The starting design is a 121-residue nanobody, modelled against a CID domain-containing protein from Macrostomum lignano. All structures and binding effects here are computed predictions, and none should be taken as an experimental result.

Target: MRMNALACLEQLMDRLDKMTILEDLLPFLLDISFSDPDIYMAVINIYKRMLTDKKFGLTYNVIATKVLPHLIPYTVNPNLRRDDFRCVMETLNAMWSRLETGRAAQMKLEDADGNDSMDEYE

Starting nanobody: QVQLVESGGGLVQAGGSLRLSCAASGFTVSYNAMRWYRQAPGKEREWVAAIEGPEGGTYYADSVKGRFTISRDNAKNTVYLQMNSLKPEDTAVYYCNVEYLKNPGDLRYYWGQGTQVTVSA

Backbone model:
């Protein structure tokens, strides 16, 4: 079963350009249990690809409320090799940056709509 | 109540243009990611275009890039899809979609009823 799941994820990675509908792909990824580092790294690499191509539309709301909460707990797993951990952290930091940028833009829109409680932070 | 109503579909000759509208109620279009999808008979629904809520960035499927433009009018709470240089393969029912965060942990996707676009050769 684990090997079948990894093979499925590797095929999904090869087909990402044909799978541009985020609502179909994301629920599948979020249901994955990280049974070993190979599964975790396969999921990380799919997200990394989704982040580098803006056509996938990985929004800051999805990152903050679904993706990061799913990915963060495994970062402390001692079975992650050093090079894999570096890749994980680079990917999560990119997600964090997108979250920060998106939330700042939201606050700016709220200010323009007459919500006067927020100063802009850049 | 979140609601999306598409309009503007119809019959057009190849090379022609149409503009689709998606009127939204129950949420602010500028705060939420809005997307257009389409489904041709016998095919899976496919993504066409997106506009990010707060940042307003626009993104397109490769098959429509350069021909279609997504935009919004925040005063009318409406999202548009301008479709130029239409081809017979663009024939489909077009759906508007919103990604709506009701509260933390409760991310929902809402769909309109769709509008038919038919492009004749």
């Amino acid at each position: 079963m684990r090997m079948n799941a990894l093979a499925c994820l590797e095929q999904l990675m090869d087909r990402l350009d044909k799978m541009t509908i985020l609502e179909d792909l994301l629920p599948f990824l979020l249901d994955i249990s990280f049974s070993d580092p190979d599964i975790y790294m396969a999921v990380i690499n799919i997200y990394k690809r989704m982040l580098t191509d803006k056509k996938f539309g990985l929004t800051y709301n999805v990152i903050a409320t679904k993706v990061l909460p799913h990915l963060i707990p495994y970062t402390v797993n001692p079975n992650l090799r050093r090079d894999d951990f570096r890749c994980v952290m680079e990917t999560l930091n990119a997600m964090w940056s997108r979250l920060e940028t998106g939330r700042a833009a939201q606050m700016k829109l709220e200010d323009a709509d007459g919500n006067d409680s927020m100063d802009e932070y850049e | 109540q979140v609601q999306l109503v598409e309009s503007g579909g119809g019959l057009v000759q190849a090379g022609g243009s149409l503009r689709l509208s998606c009127a939204a109620s129950g949420f602010t279009v500028s705060y939420n990611a809005m997307r257009w999808y389409r489904q041709a008979p016998g095919k899976e629904r496919e993504w066409v275009a997106a506009i990010e809520g707060p940042e307003g960035g626009t993104y397109y499927a490769d098959s429509v890039k350069g021909r279609f433009t997504i935009s919004r009018d925040n005063a009318k709470n409406t999202v548009y899809l301008q479709m130029n240089s239409l081809k017979p393969e663009d024939t489909a029912v077009y759906y508007c979609n919103v990604e709506y965060l009701k509260n933390p942990g409760d991310l929902r996707y809402y769909w309109g009823q769709g509008t038919q676009v038919t492009v004749s050769a």

Residues are numbered sequentially along each chain, not by an antibody scheme. In the nanobody's CDR1, Tyr31 lies along a target helix, touching Gln106, Leu109 and Glu110 and hydrogen bonding to Asp113. In CDR2, Pro54 rests against the target's Tyr60, Ala105 and Gln106, while Tyr59 covers its Lys54 and Lys55. In CDR3, Glu99 hydrogen bonds to the target's Thr59, Leu101 meets its Asn61, and Leu107 spans its Asn61, Val62 and Lys66. Framework residues Tyr37 and Trp47 reach the target's Glu23 and Ile21.

Each round mutates the best design so far, called the parent.

## Round 1: Positions 30, 33, 57 and 102

Ser30Gly + Ala33Asp + Gly57Ser + Lys102Gly is predicted to diminish binding sharply. In the parent, Ser30 grazes the target's Leu109, Ala33 grazes its Thr59, and the other two make no lasting contact. The variant has no reliable placement, and such light contacts do not explain why.

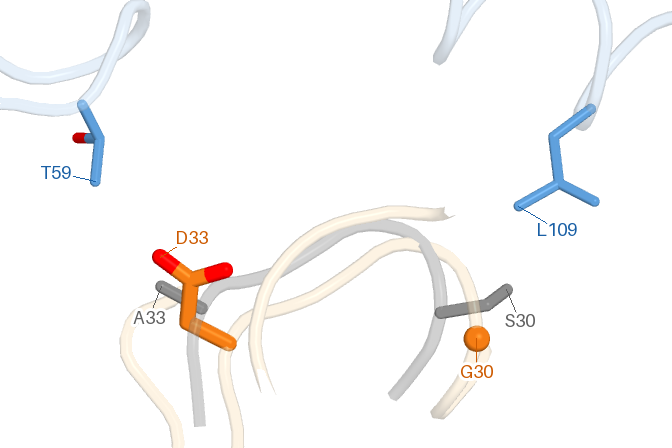
Ser30Gly and Ala33Asp near the target's Leu109 and Thr59, with old side chains gray, new ones orange and target residues blue. Only one of the repeated predictions is pictured each time, with dashes for its possible hydrogen bonds; some don't hold up in repeat predictions, and the text doesn't count them.

## Round 2: Positions 30, 54, 99 and 109

Ser30Arg + Pro54Ala + Glu99Leu + Tyr109Lys is predicted to destabilize the complex severely. No clear binding mode emerges. Leucine cannot make Glu99's hydrogen bond to the target's Thr59, which is one plausible cost. Pro54's packing and Tyr109's faint contact with the target's Val62 are altered too, so the cause stays open.

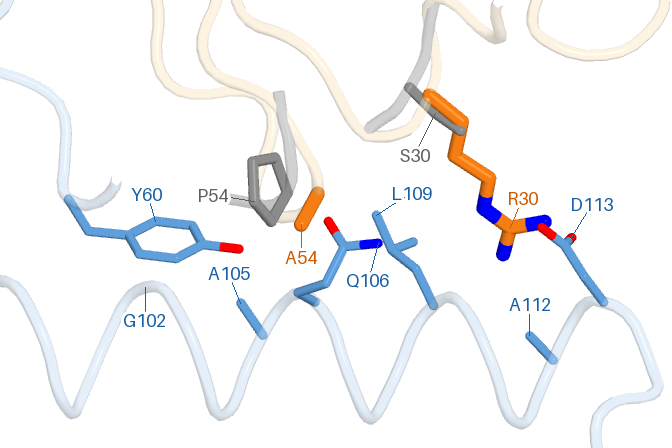
Pro54Ala and Ser30Arg, laid onto the parent's pose, near the target's Tyr60, Ala105, Gln106, Leu109 and Asp113.

## Round 3: Threonine in CDR2

Pro54Thr is predicted to diminish binding. Proline fits against the target's Tyr60, Ala105 and Gln106, whereas the threonine variant cannot be placed with confidence. A branched, polar side chain may fit poorly here, or may change the loop's shape.

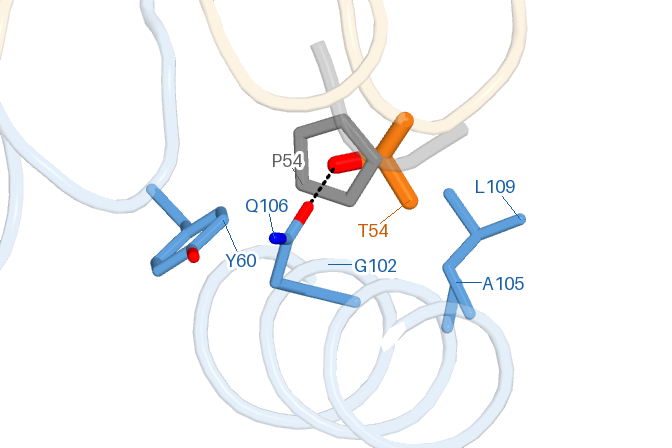
Pro54Thr beside the target's Tyr60, Ala105 and Gln106.

## Round 4: Positions 30, 53, 54 and 59

With Ser30Thr + Gly53Ala + Pro54Leu + Tyr59Thr, predicted binding is greatly diminished. The variant finds no settled position. Leucine adds bulk beside the target's Ala105, while threonine removes the ring that covered its Lys54 and Lys55. Either could contribute.

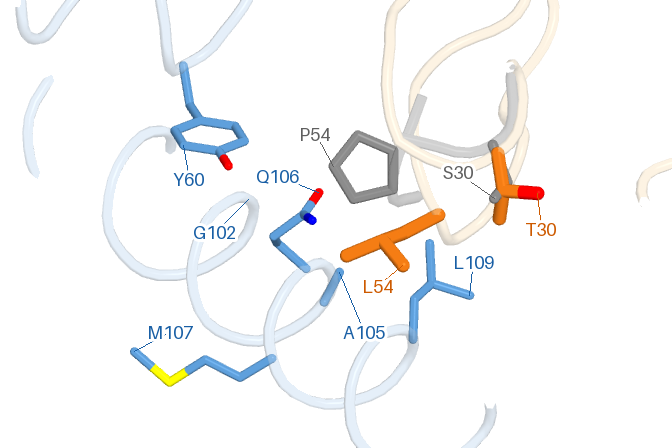
Pro54Leu and Ser30Thr, laid onto the parent's pose, near the target's Tyr60, Ala105, Gln106 and Leu109.

## Round 5: Aspartate in CDR1

Ser30Asp alone is predicted to destabilize the complex strongly. Serine only brushes the target's Leu109, yet replacing it leaves the docking uncertain. The same target helix carries Glu110 and Asp113, so charge repulsion is a reasonable inference.

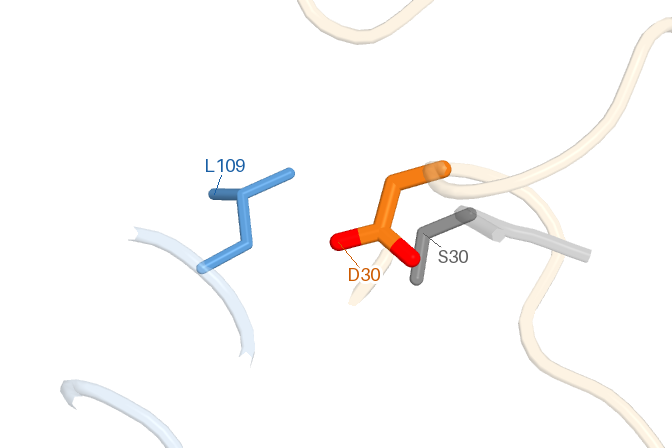
Ser30Asp next to the target's Leu109.

## Round 6: Tyrosine in CDR1

Ala33Tyr is predicted to boost binding, and becomes the new parent. Where alanine hardly reached the target's Thr59, tyrosine lies against its Gly57 and Thr59 and hydrogen bonds to the backbone of its Lys54. The nanobody's Glu55 also gains a salt bridge to that lysine. The longer side chain appears to fill unused space and anchor its hydroxyl at the far end.

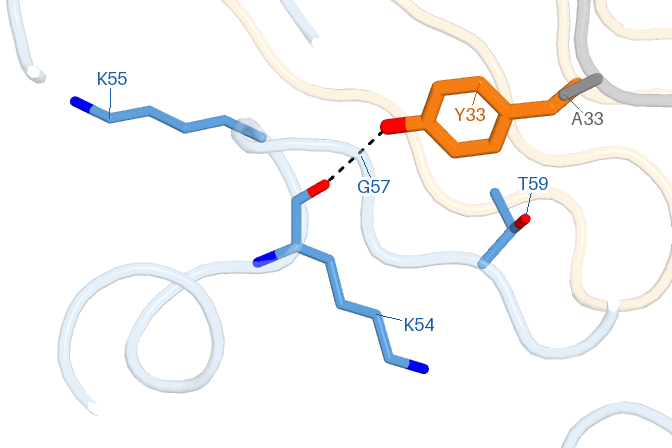
Ala33Tyr among the target's Lys54, Lys55, Gly57 and Thr59.

## Round 7: Asparagine in CDR2

Tyr59Asn is predicted to diminish binding. Asparagine still touches the target's Lys55 but loses its Lys54. The nanobody's Tyr33 also loses its hydrogen bond and its contact with the target's Gly57. An aromatic ring makes a good surface for lysine's long carbon chain, and here it may help keep neighboring contacts aligned.

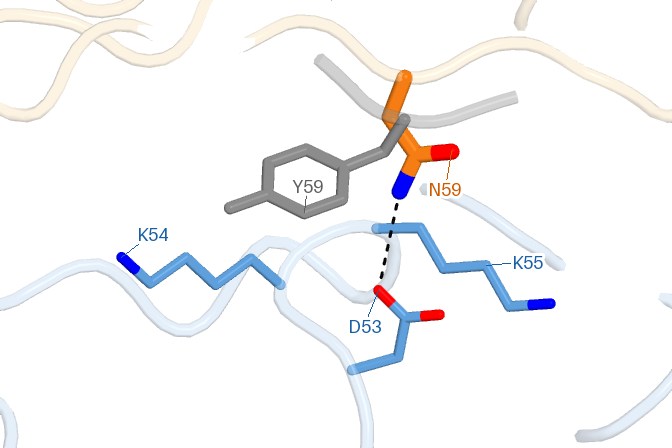
Tyr59Asn beside the target's Asp53, Lys54 and Lys55.

## Round 8: Positions 101, 102 and 103

Leu101Phe + Lys102Pro + Asn103Ala leaves predicted binding about the same, so the parent stays. Phenylalanine adds the target's Val62 to the Asn61 contact, while positions 102 and 103 remain uninvolved. New hydrogen bonds run from the nanobody's Arg35 to the target's Lys55 backbone, and from its Gly105 backbone to the target's Asn61 and Lys66. However, the nanobody loses the Glu55 salt bridge and some packing by Tyr59 and Glu99. Gains and losses seem to cancel.

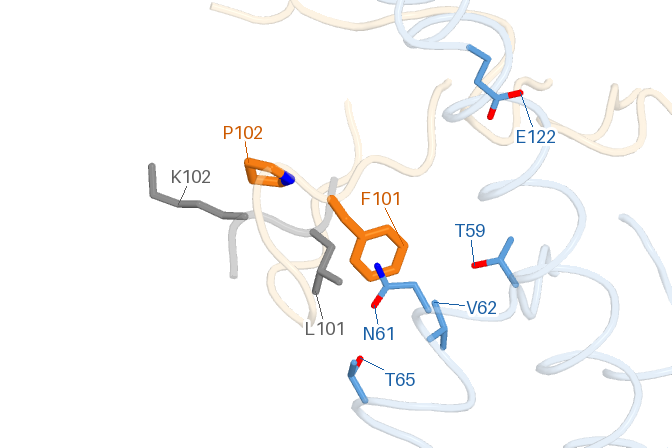
Leu101Phe and Lys102Pro near the target's Thr59, Asn61, Val62 and Thr65.

## Round 9: Positions 31, 52, 55 and 101

Tyr31Phe + Glu52Tyr + Glu55Gln + Leu101Trp is predicted to diminish binding substantially. The nanobody shifts, and Phe31 keeps only the target's Leu109, losing the hydrogen bond to Asp113. Both glutamates had formed salt bridges with the target's Lys54, and neither replacement can. Tyr52 instead meets the target's Thr59, and Trp101 reaches its Tyr60 as well as Asn61. These contacts probably cannot make up for the lost charge pairs, though no mutation is tested separately.

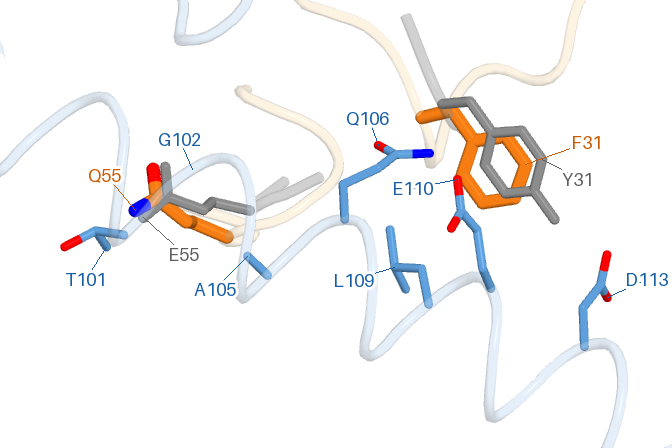
Tyr31Phe and Glu55Gln near the target's Thr101, Ala105, Gln106, Leu109 and Asp113.

## Round 10: Positions 30, 33 and 102

For Ser30Gly + Tyr33Asp + Lys102Arg, the prediction is a heavily destabilized complex. No dependable arrangement is found. Aspartate is probably too short to replace Tyr33's reach to the target's Lys54 backbone. Gly30 and Asp33 also appeared together in round 1, so their effects cannot be separated.

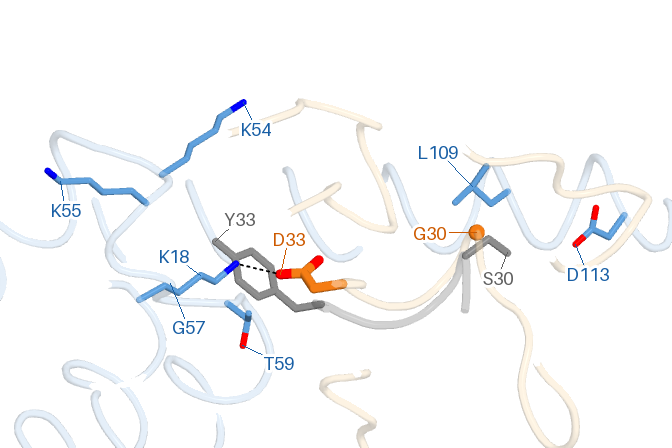
Tyr33Asp and Ser30Gly near the target's Lys18, Lys54, Gly57, Thr59 and Leu109.

## Round 11: Positions 30, 54 and 107

Ser30Asp + Pro54Val + Leu107Val is predicted to diminish binding markedly. Both valines actually touch more of the target: Val54 adds Leu109, and Val107 adds Leu22 and Asn61. But the nanobody's Glu55 loses its salt bridge, its Tyr59 leaves the target's Lys55, and Asp30, unfavorable alone in round 5, again sits by the acidic helix. More contacts need not mean a better design.

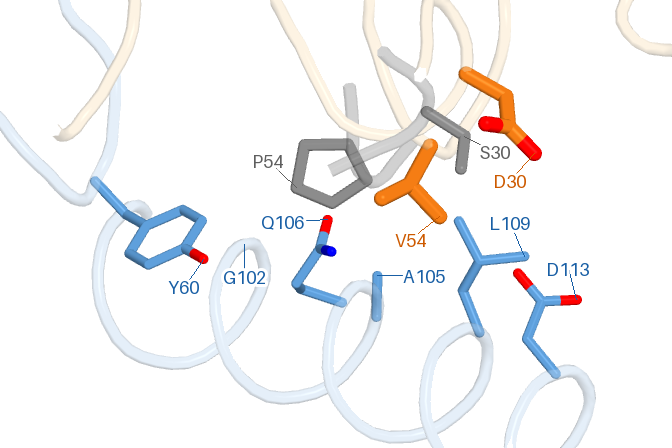
Pro54Val and Ser30Asp near the target's Ala105, Gln106, Leu109 and Asp113.

## Round 12: Positions 54, 101 and 105

Pro54Ile + Leu101Gly + Gly105Leu is predicted to destabilize the complex greatly. Its position on the target is unresolved. Isoleucine may crowd the target's Ala105 and Gln106, glycine removes the side chain that met its Asn61, and Leu105 adds bulk near its Lys66.

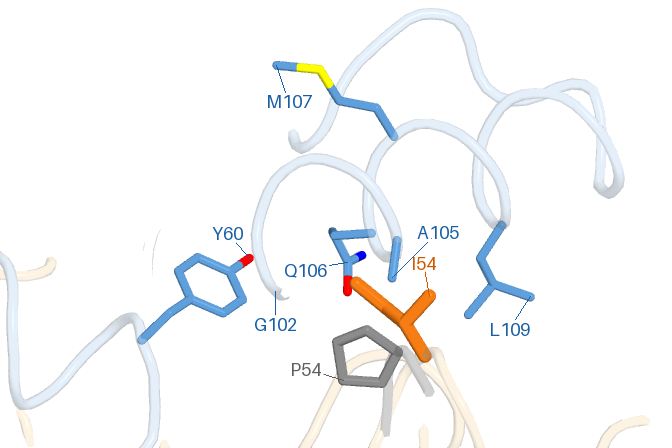
Pro54Ile, laid onto the parent's pose, beside the target's Tyr60, Ala105, Gln106 and Leu109.

## Round 13: Positions 26, 30, 54 and 105

Gly26Asp + Ser30Arg + Pro54Ala + Gly105His is predicted to stabilize the complex, and all four mutations carry forward. Arg30 lies against the target's Leu109 and forms a salt bridge with its Asp113. Ala54 keeps the target's Ala105 and Gln106 and adds Leu109. Asp26 and His105 make no persistent contact, and Tyr33 slips off the target's Gly57.

A positive charge and a small side chain plausibly suit this acidic helix, though neither is isolated. Both were present in round 2, which suggests that the other mutations there, or the different parent, account for that loss.

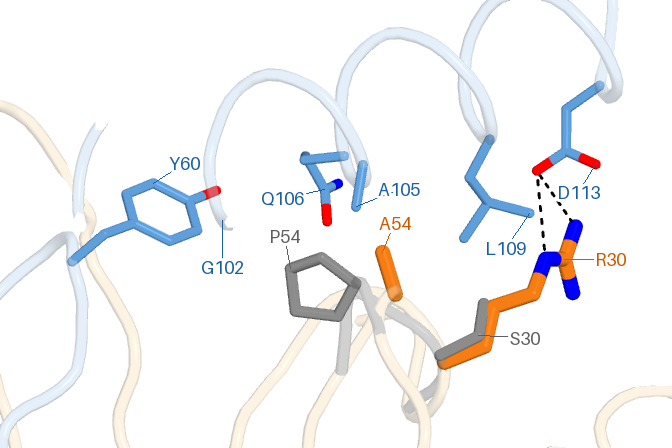
Pro54Ala and Ser30Arg beside the target's Ala105, Gln106, Leu109 and Asp113.

## Round 14: Positions 31, 33 and 101

Tyr31His + Tyr33Phe + Leu101Ala is predicted to diminish binding steeply. The variant has no well-defined binding mode. Three contacts change at once: His31 offers a smaller ring to the target's helix, Phe33 lacks the hydroxyl for its Lys54 backbone, and Ala101 has less reach toward its Asn61. Their individual costs are unknown.

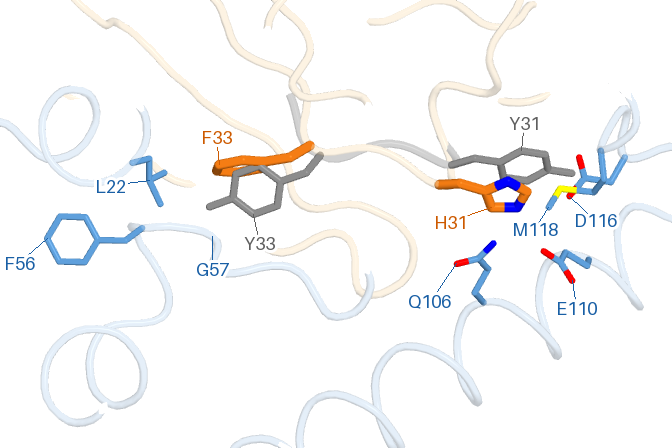
Tyr31His and Tyr33Phe with the target's Phe56, Gly57, Gln106 and Glu110.

## Round 15: Positions 33, 35 and 104

Tyr33Glu + Arg35Ala + Pro104Gln is predicted to boost binding, making this the parent. Position 33 trades its hydrogen bond and its contact with the target's Thr59 for a salt bridge to the target's Lys18. Ala35 gives up arginine's faint contacts, and Gln104 skims the target's Thr65 as proline did.

The nanobody shifts, bringing framework residues Tyr37 and Arg45 onto the target's Met19. Its Tyr59 and Leu107 lose contact with the target's Lys55 and Lys66, and its Glu46 comes near the like-charged Asp17 of the target. Why might glutamate work where aspartate variants did not? It is longer, and removing Arg35 may make room for Lys18, but these effects are not tested apart.

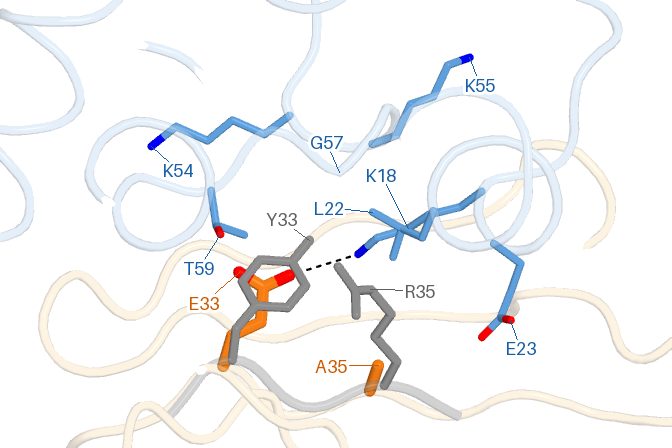
Tyr33Glu and Arg35Ala near the target's Lys18, Leu22, Lys54 and Thr59.

## Round 16: Glutamine in CDR1

Tyr31Gln is predicted to leave binding essentially unchanged, and the parent is kept. Tyrosine's packing and hydrogen bond give way to glancing contacts with the target's Gln106, Glu110 and Asp113. The contacts do not explain why this costs so little, but the ring seems dispensable in this parent.

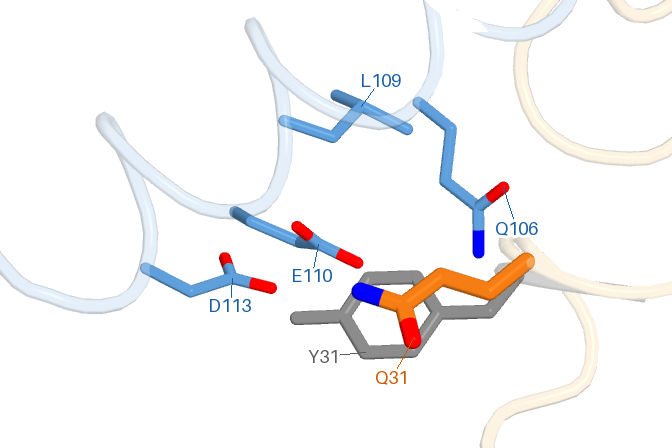
Tyr31Gln beside the target's Gln106, Leu109, Glu110 and Asp113.

## What the target wants

The best design comes from round 15 and carries Gly26Asp + Ser30Arg + Ala33Glu + Arg35Ala + Pro54Ala + Pro104Gln + Gly105His. It is predicted to bind far better than the start, with a confidently modelled interface.

Final nanobody: QVQLVESGGGLVQAGGSLRLSCAASDFTVRYNEMAWYRQAPGKEREWVAAIEGAEGGTYYADSVKGRFTISRDNAKNTVYLQMNSLKPEDTAVYYCNVEYLKNQHDLRYYWGQGTQVTVSA

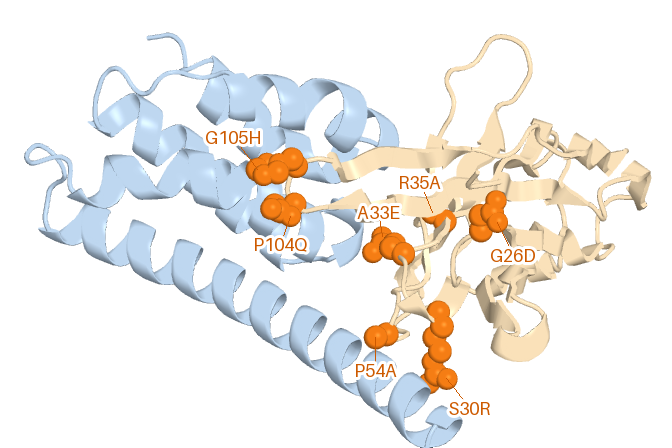
The final complex, with the target pale blue, the nanobody pale orange and side chains that differ from the start as orange spheres.

Along the target's Ala105 to Asp113 helix, the predictions favor arginine at nanobody position 30 and a compact residue at 54. Arg30 keeps its Leu109 contact in the final model, though its salt bridge is no longer seen. Tyr31 covers this helix well, but glutamine does about as well.

Around the target's lysines, the predictions favor glutamates at 52 and 55 to pair with Lys54, and tyrosine at 59 to lie against it. Position 33 can use tyrosine to reach the Lys54 backbone or, alongside Ala35 and Gln104, glutamate to reach Lys18.

The best design also keeps Glu99 hydrogen bonded to the target's Thr59 and Asn61, with Leu101 and Leu107 over its Asn61 and Val62 patch. Framework residues Tyr37, Arg45 and Trp111 surround the target's Met19, and Trp47 meets its Asp17, Lys18 and Lys55.

The predictions argue most directly against aspartate at nanobody position 30, threonine at 54 and asparagine at 59. Larger aliphatic residues at 54, aspartate at 33 and removal of both CDR2 glutamates also look unfavorable, although each appears only alongside other mutations.